Q: The target is a peptidyl-prolyl cis-trans isomerase from Pseudomonadota.

Target sequence: MNESLTPANAPHSKPDTDAPACVAPHHLVTLHYRITLENGVPMVSTFEATPATLQLGDGTLAPQFERLLVGLPVGSRHTFTLPPEAAFGPRRDDLIERVRRADFPDDTAEVGTILSFAAPDGSRYAGVVVELDDEWGVVDFNHPLAGKTIRFEVEIIGVC

Starting minibinder sequence: DIERSRVTAKRGGEVLRITLESEGDRHRVFLRMKDKNRLRELKALFYRLARSINLDVEEEEGEEGEIVLVVREGSREDVEDILLAVLLYFMQ

Modelled complex:
């Protein structure tokens, strides 16, 4: 019975941590990613340029996507097919909101126009004008990929 | 018969106008924007996205400030998805 004969007196010059590091919840992760619709059209991709670096847990990446990264080995590549409930969710009626015309970023908007609104923190978010009158607009703030099945492709390049 | 759709997107003082005209499987995409460098960038993006799903694209002569792209054969849904990707890029 020749079980587990690790060399008892082997030198310690070689580290025992040859396995690739894996993504953990607190890591700063360097990765390529791509979000693709089922027909193959890429909506967002880093693969044509420089990889992204993300601090997991800081809210930059939505939790449903972060959970997919945790445990993946450095050097690995994965593709996840995500129905809407695992991706950007269904379209939601409560994201269709009334906005004062004074708060529109552009006085010349018409129904069907996509506008970029500023949040108080300086970030930008898009809305589609659905209705207008003299005092108010109704704006649809749903994510453009809400209701869609997507493929989320990742390549883990590094962690720290 | 020709099915026509139009989208206007506005961000940071920039305006992008897209018109999609479809006759069966043939589609014309009109991209209009004042900033010619940004317009060329969006054209290059459109070509790259179309190639990713094996759609052939040709350019036709357009008016000043306009680029006209023709997909001779493809589904309207595929062209609409490419345009959605262009819009997402523009709105960022």
């Amino acid at each position: 019975m020749n079980e587990s004969l690790t060399p008892a007196n082997a030198p310690h010059s070689k580290p025992d941590t040859d396995a690739p590091a894996c993504v953990a919840p607190h890591h700063l992760v360097t990765l390529h990613y791509r979000i693709t619709l089922e027909n193959g059209v890429p909506m967002v991709s880093t693969f044509e340029a420089t990889p992204a670096t993300l601090q997991l847990g800081d809210g930059t990446l939505a939790p449903q996507f972060e959970r997919l990264l945790v445990g993946l080995p450095v050097g690995s590549r994965h593709t996840f097919t995500l129905p809407p409930e695992a991706a950007f969710g269904p379209r939601r009626d409560d994201l269709i909101e009334r906005v004062r015309r004074a708060d529109f970023p552009d006085d010349t908007a018409e129904v069907g126009t996509i506008l970029s609104f500023a949040a108080p923190d300086g970030s930008r978010y898009a809305g589609v004008v659905v209705e207008l009158d003299d005092e108010w607009g109704v704006v649809d703030f749903n994510h453009p990929l809400a209701g869609k099945t997507i493929r989320f492709e990742v390549e883990i390049i590094g962690v720290c | 018969d020709i099915e026509r759709s139009r989208v206007t997107a506005k961000r940071g003082g920039e305006v992008l106008r897209i018109t999609l005209e479809s006759e069966g499987d043939r589609h014309r995409v009109f991209l209009r924007m004042k900033d010619k460098n940004r317009l060329r960038e969006l054209k290059a993006l459109f070509y790259r996205l179309a190639r990713s799903i094996n759609l052939d694209v040709e350019e036709e002569e357009g008016e000043e400030g306009e680029i006209v792209l023709v997909v001779r054969e493809g589904s309207r849904e595929d062209v609409e998805d490419i345009l959605l990707a262009v819009l997402l890029y523009f709105m960022q």

A: The structures and outcomes discussed here are all computational predictions, not measurements.

Q: The first round makes p.Glu77Asp in the binder's second helix, where glutamate has no steady target contact. What is the predicted consequence for binding?

A: Essentially none, so the starting design remains the reference. Aspartate makes no steady contact either.

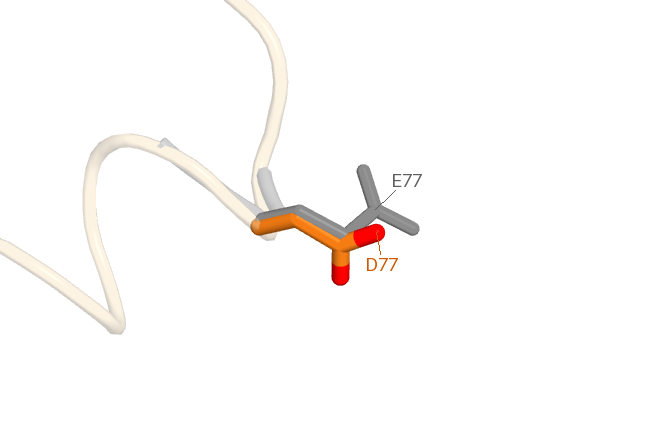
The p.Glu77Asp site, with no target residue nearby; close-ups show old side chains in gray, new ones in orange and target residues in blue. Each close-up shows one of several predicted models, with close polar atoms joined by dashes; a bond that most other predictions lack is treated as absent in the text.

Q: Next is p.Asp81Met+p.Ile82Phe+p.Met91Thr, in the same helix. Asp81 touches the target's Leu37 and Val41 and hydrogen-bonds to Asn39, Ile82 meets Val41, and Met91 lies against Ile114, Leu115 and Ser116. Is this variant predicted to bind less well than the reference?

A: Yes, far less well, with no reliable pose. Lost polar bonding or added bulk could be responsible, but the substitutions cannot be separated.

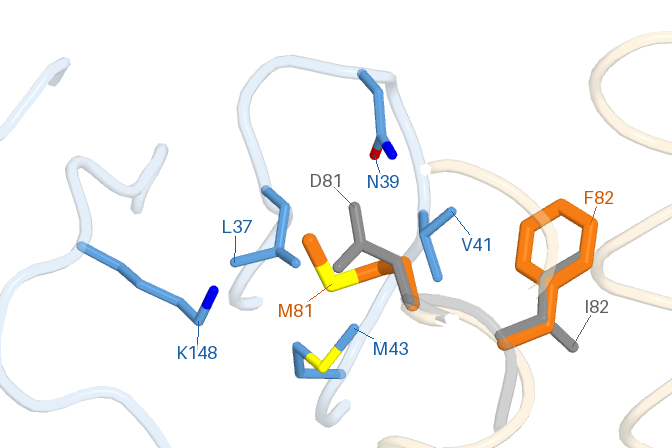
p.Asp81Met+p.Ile82Phe overlaid on the reference pose, beside target Leu37, Asn39 and Val41.

Q: Consider p.Thr8Ile+p.Lys10Leu+p.Ile82Val. In the binder's first strand, Thr8 touches the target's Thr113 and pairs with the Ile114 backbone, while Lys10 bonds to Asp106, Thr108 and the Ile114 and Ser116 backbones. Ile82 meets Val41. Is this a better predicted binder?

A: No, a poorer one. Ile8 adds contacts with the target's Glu110 and Gly112, but Leu10 loses lysine's polar bonds and Val82 only grazes Val41. Those losses may outweigh the gains, which include new salt bridges elsewhere.

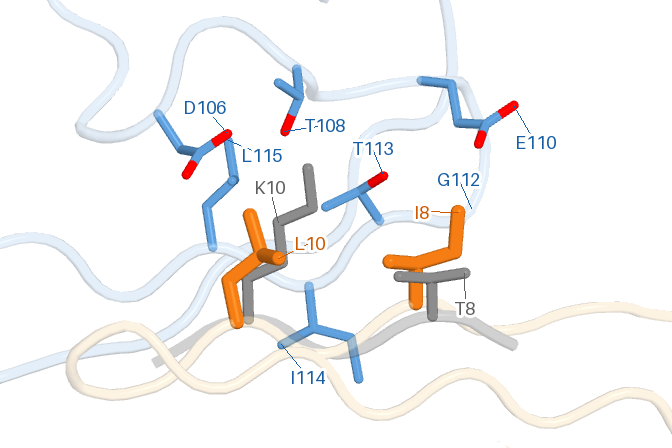
p.Thr8Ile+p.Lys10Leu with target Asp106, Thr108, Glu110 and Thr113.

Q: Ala85, in the binder's second helix, rests on the target's Met43. What does p.Ala85Phe do to predicted binding?

A: It weakens greatly, and no dependable pose emerges. The helix probably sits too close to the target to admit a ring.

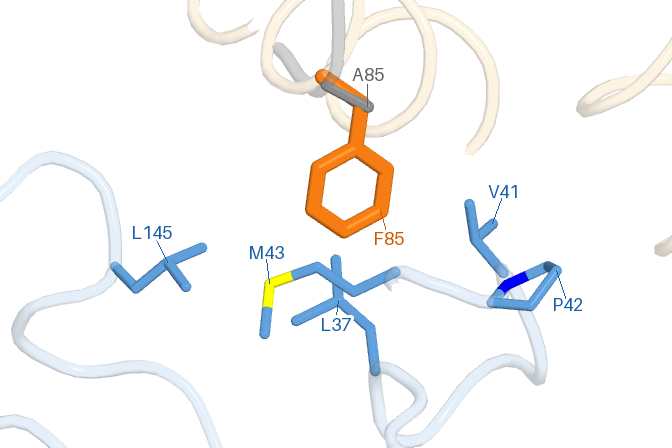
p.Ala85Phe near target Val41, Pro42 and Met43.

Q: In p.Thr8Tyr+p.Arg11Tyr+p.Ser52Trp, Thr8 starts against the target's Thr113 and Ile114, Arg11 against Ser116 and near the like-charged Arg124, and Ser52 skims Gly40 to Pro42. Is binding expected to suffer?

A: Yes, severely. Trp52 reaches the target's Gly40 and Pro42, and Tyr8 stays paired, but Tyr11 has no steady partner and binder Lys10 loses its backbone bond to Ile114. The aromatics may together unsettle the strand pairing.

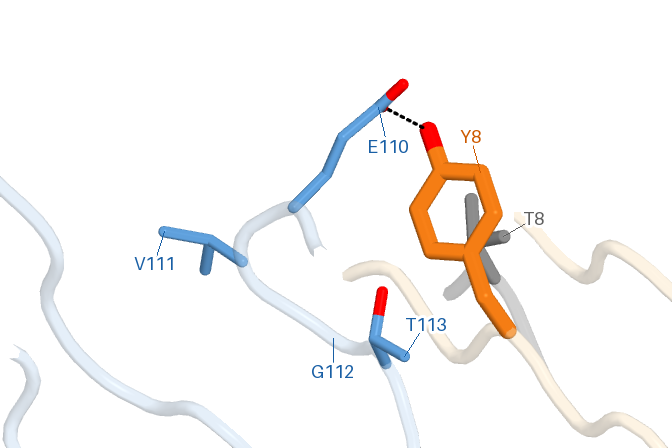
p.Thr8Tyr beside target Glu110 through Thr113.

Q: Arg6, in the binder's first strand, has no steady target contact. Does p.Arg6Thr make a better predicted binder?

A: Yes, and it becomes the reference. Thr6 only brushes the target's Val111 and Gly112. Elsewhere, binder Thr8 gains a backbone bond to Gly112, Asp81 a salt bridge to Lys148, and Leu84 contact with Pro144, though Lys10 loses its Thr108 bond. Threonine favors strands, so the benefit may be indirect.

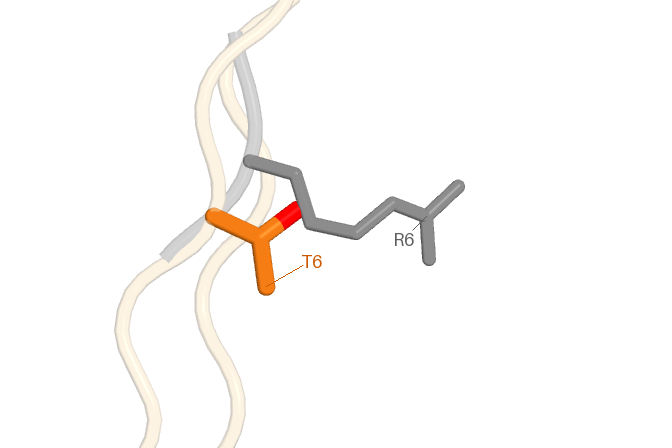
p.Arg6Thr, with no target residue close enough to draw.

Q: Binder Asp81 now touches the target's Leu37 and Val41 and bonds to Asn39 and Lys148. What follows for modelled binding from p.Asp81Gln?

A: It becomes much weaker. Glutamine keeps the nonpolar contacts but loses both polar bonds, suggesting that a short, negatively charged side chain matters here.

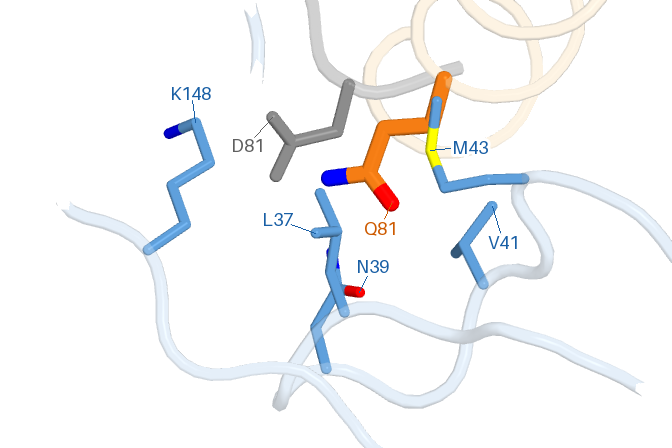
p.Asp81Gln among target Leu37, Asn39, Val41 and Lys148.

Q: Is p.Asp81Arg, replacing that same partner of the target's Asn39 and Lys148, predicted to bind less well than the reference?

A: Yes, by a wide margin, and its placement is uncertain. A long, positive side chain beside the target's Lys148 plausibly replaces attraction with repulsion.

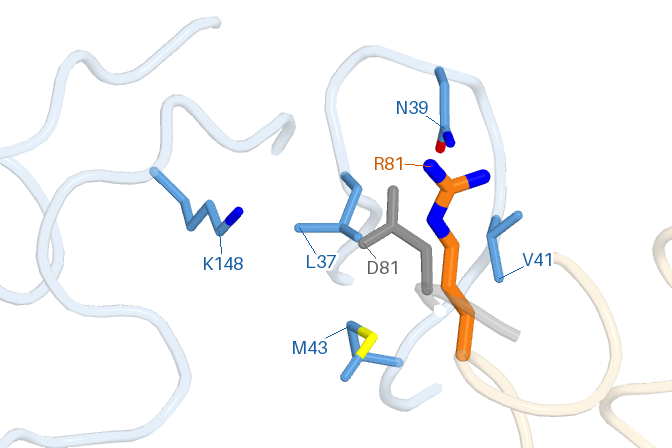
p.Asp81Arg near target Asn39 and Lys148.

Q: Leu84, a helical turn further along the binder, contacts the target's Met43 and Pro144. Is p.Leu84Phe a better binder in the predictions?

A: No, a much poorer one. The ring meets the target's Pro144, Leu145 and Lys148 but leaves Met43, and binder Asp81 loses its salt bridge. The extra bulk probably disturbs how the helix sits.

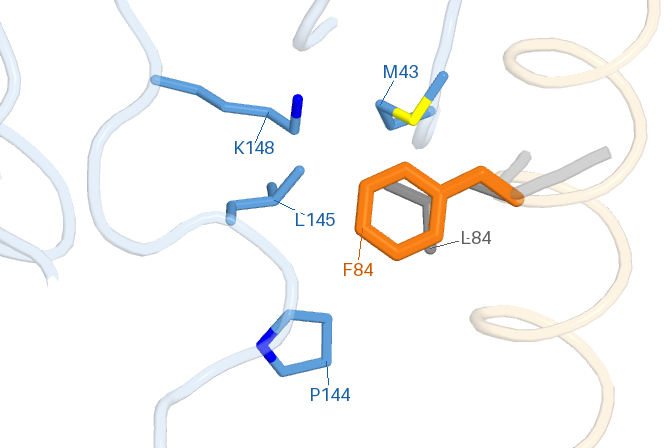
p.Leu84Phe with target Met43, Pro144, Leu145 and Lys148.

Q: Ile53, in the binder's first helix, lies against the target's Gly40 and Val41. How does p.Ile53Tyr affect computed binding?

A: It falls sharply, with no trustworthy pose. Tyrosine is probably too large for such a close approach to this target loop.

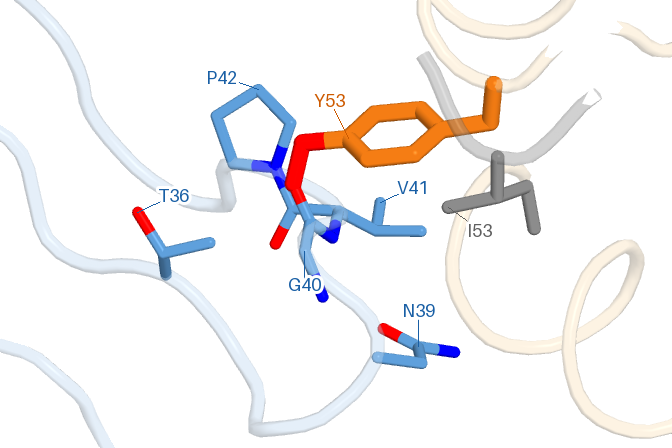
p.Ile53Tyr beside target Asn39 through Pro42.

Q: Take p.Thr6Glu+p.Glu61Pro+p.Val71Ile. Thr6 brushes the target's Val111 and Gly112, while Glu61, in a loop, and Val71, in a strand, make no steady contact. Is weaker binding predicted?

A: Yes. None of the new residues steadily touches the target, and the contacts with its Gly112, Lys148 and Pro144 that came with Thr6 disappear. Losing threonine could explain that, though the other substitutions may contribute.

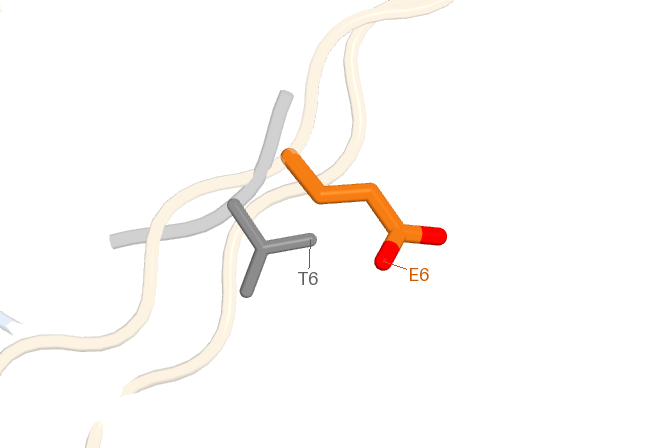
p.Thr6Glu, with no target residue within drawing range.

Q: Does p.Leu84Val, at the binder position touching the target's Met43 and Pro144, give a better predicted binder?

A: No, the two are on par, and the reference stays. Valine keeps the target's Met43 but not Pro144, while binder Lys10 regains its Thr108 bond. Given the phenylalanine result, this site seems to tolerate shrinking better than growing.

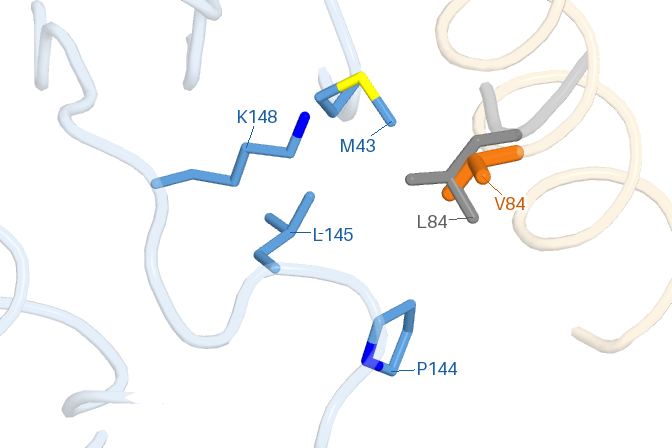
p.Leu84Val near target Met43 and Pro144.

Q: Binder Ile82 only grazes the target's Val41 in this reference. What is the expected effect of p.Ile82Tyr?

A: Much weaker binding. Tyrosine reaches the target's Val41 and Pro42, but the binder shifts, breaking the contacts of its Ile53 with Gly40 and Thr8 with Gly112. The ring seems to fit only by displacing the binder.

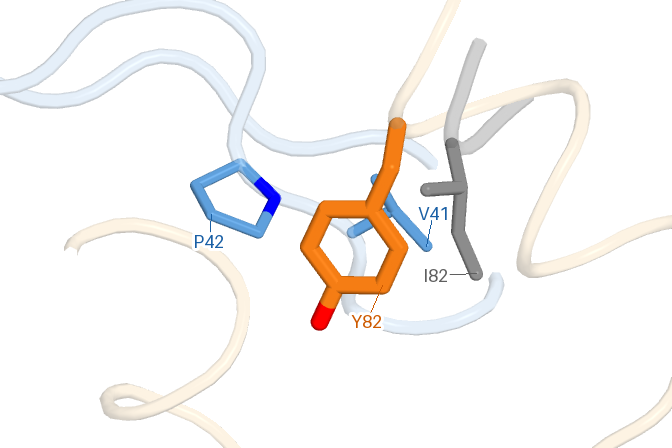
p.Ile82Tyr against target Val41 and Pro42.

Q: In p.Lys10Met+p.Leu49Phe+p.Asp78Glu, the outgoing Lys10 forms a salt bridge with the target's Asp106, Leu49 touches Pro42, and Asp78 hydrogen-bonds to Asn39. Is the variant modelled to bind less well?

A: Yes. Met10 packs and pairs along the target's strand and Phe49 spreads over Pro42 to Ser45, but the Asp106 and Asp78–Asn39 bonds go, as does binder Asp81's bridge to Lys148. Added packing apparently fails to repay these polar losses, though no single substitution can be blamed.

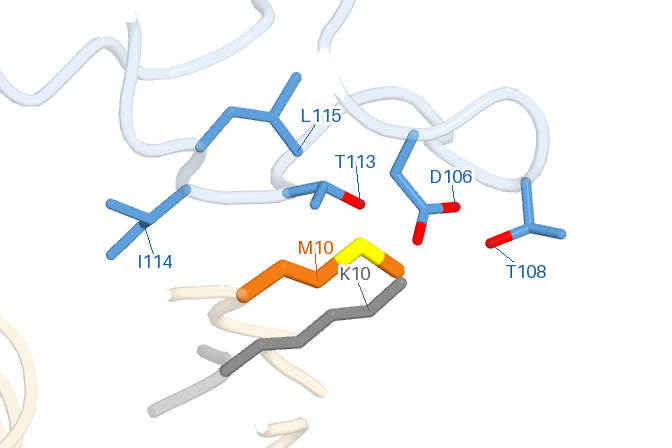
p.Lys10Met with target Asp106, Thr113, Ile114 and Leu115.

Q: Is p.Ala85Thr, where the binder's alanine rests on the target's Met43, expected to be a better binder?

A: No, far poorer, with no convincing pose. As with phenylalanine, space is the likely problem, and threonine also suits helices less well than alanine.

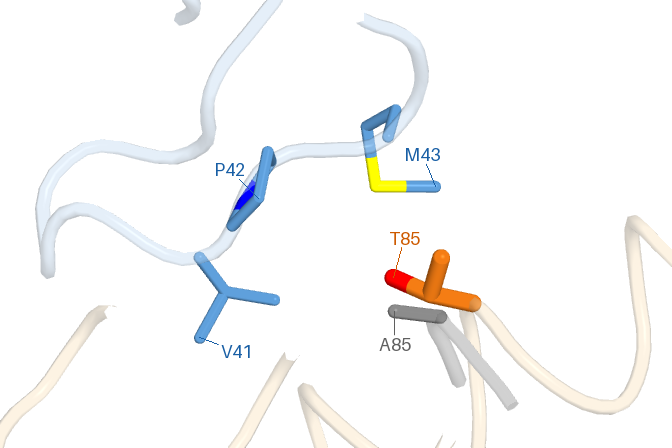
p.Ala85Thr near target Val41, Pro42 and Met43.

Q: Now p.Val7Gln+p.Thr8Val+p.Tyr47Arg. Val7 lies against the target's Ile114, Thr8 makes backbone bonds to Gly112 and Ile114, and Tyr47, in the first helix, has no steady contact. What happens to predicted binding?

A: It strengthens, making this the new reference. Val8 keeps the backbone bonds and adds packing against the target's Glu110 and Thr113, and binder Lys10 bonds to Thr108 again. Gln7 merely skims Gly112, and Arg47 has no steady partner. Valine's fit along the strand is a plausible cause, but it is not isolated.

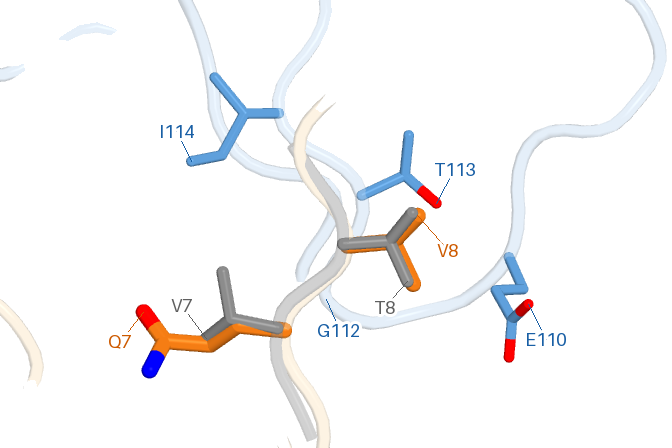
p.Val7Gln+p.Thr8Val beside target Glu110, Gly112, Thr113 and Ile114.

Q: With p.Ile53Ser+p.Asp81Gln+p.Gln92Met, Ile53 starts on the target's Gly40 and Val41, Asp81 bonds to Asn39 and Lys148, and the terminal Gln92 brushes Val44. Is binding predicted to drop?

A: Yes, steeply, and no pose is credible. p.Asp81Gln is already damaging alone, and serine may compound that by removing nonpolar contact.

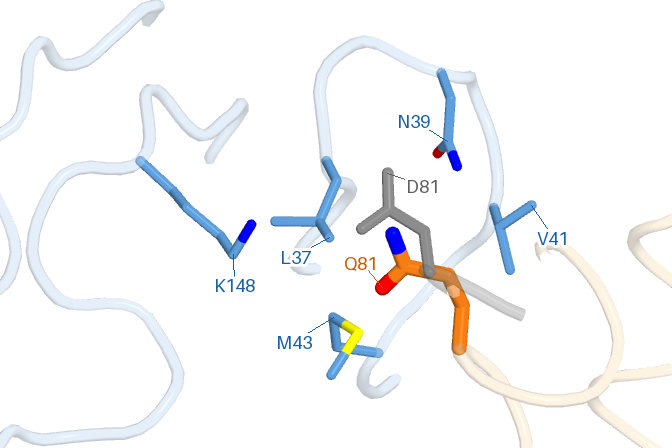
p.Asp81Gln near target Leu37, Asn39 and Lys148.

Q: Arg17, in the binder's second strand, forms a salt bridge with the target's Glu110. Is p.Arg17Lys a better predicted binder?

A: No, they are about level, so the reference stands. Lysine keeps the bridge, suggesting that either positive side chain serves.

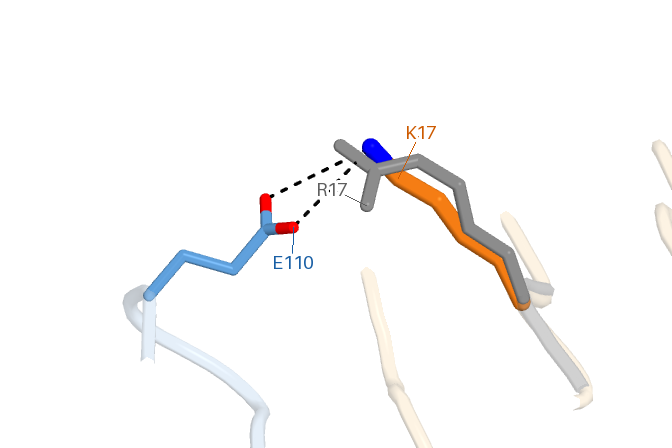
p.Arg17Lys with target Glu110.

Q: Which design comes out best overall?

A: The one carrying p.Arg6Thr+p.Val7Gln+p.Thr8Val+p.Tyr47Arg, which has a confidently modelled interface and is predicted to bind far better than the start.

Its sequence is: DIERSTQVAKRGGEVLRITLESEGDRHRVFLRMKDKNRLRELKALFRRLARSINLDVEEEEGEEGEIVLVVREGSREDVEDILLAVLLYFMQ

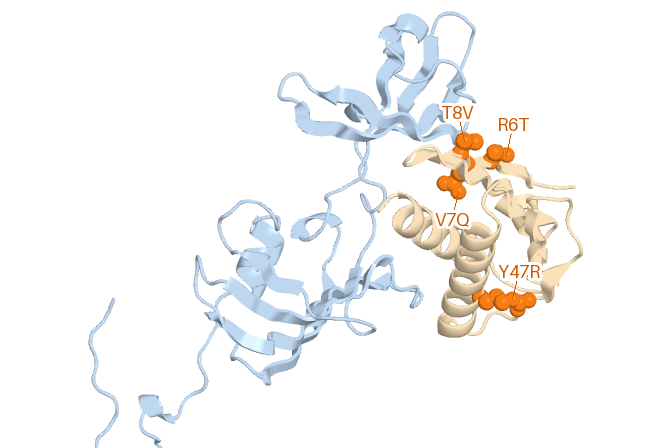
The final complex, with the target pale blue, the binder pale orange and side chains that differ from the start as orange spheres.

Q: What does this target want from a binder?

A: The predictions favor a strand that pairs with the backbone of the target's Gly112 and Ile114. The best version has the strand-friendly Thr6 and Val8, with binder Lys10 reaching the target's Asp106 and Thr108, and a positive residue at binder position 17 facing Glu110.

On the helices, they favor aspartate at binder position 81, between the target's Asn39 and Lys148, with Asp78 also bonding to Asn39. Compact nonpolar side chains cover the target's Gly40 to Met43: Leu49, Ile53, Ile82 and Leu88, with leucine or valine at 84 and alanine at 85.

They disfavor aromatic rings at binder positions 53, 82, 84 and 85, even modest growth at 85, and removing or reversing the charge at 81. Variants that trade polar bonds for extra nonpolar contact also fare worse in the predictions.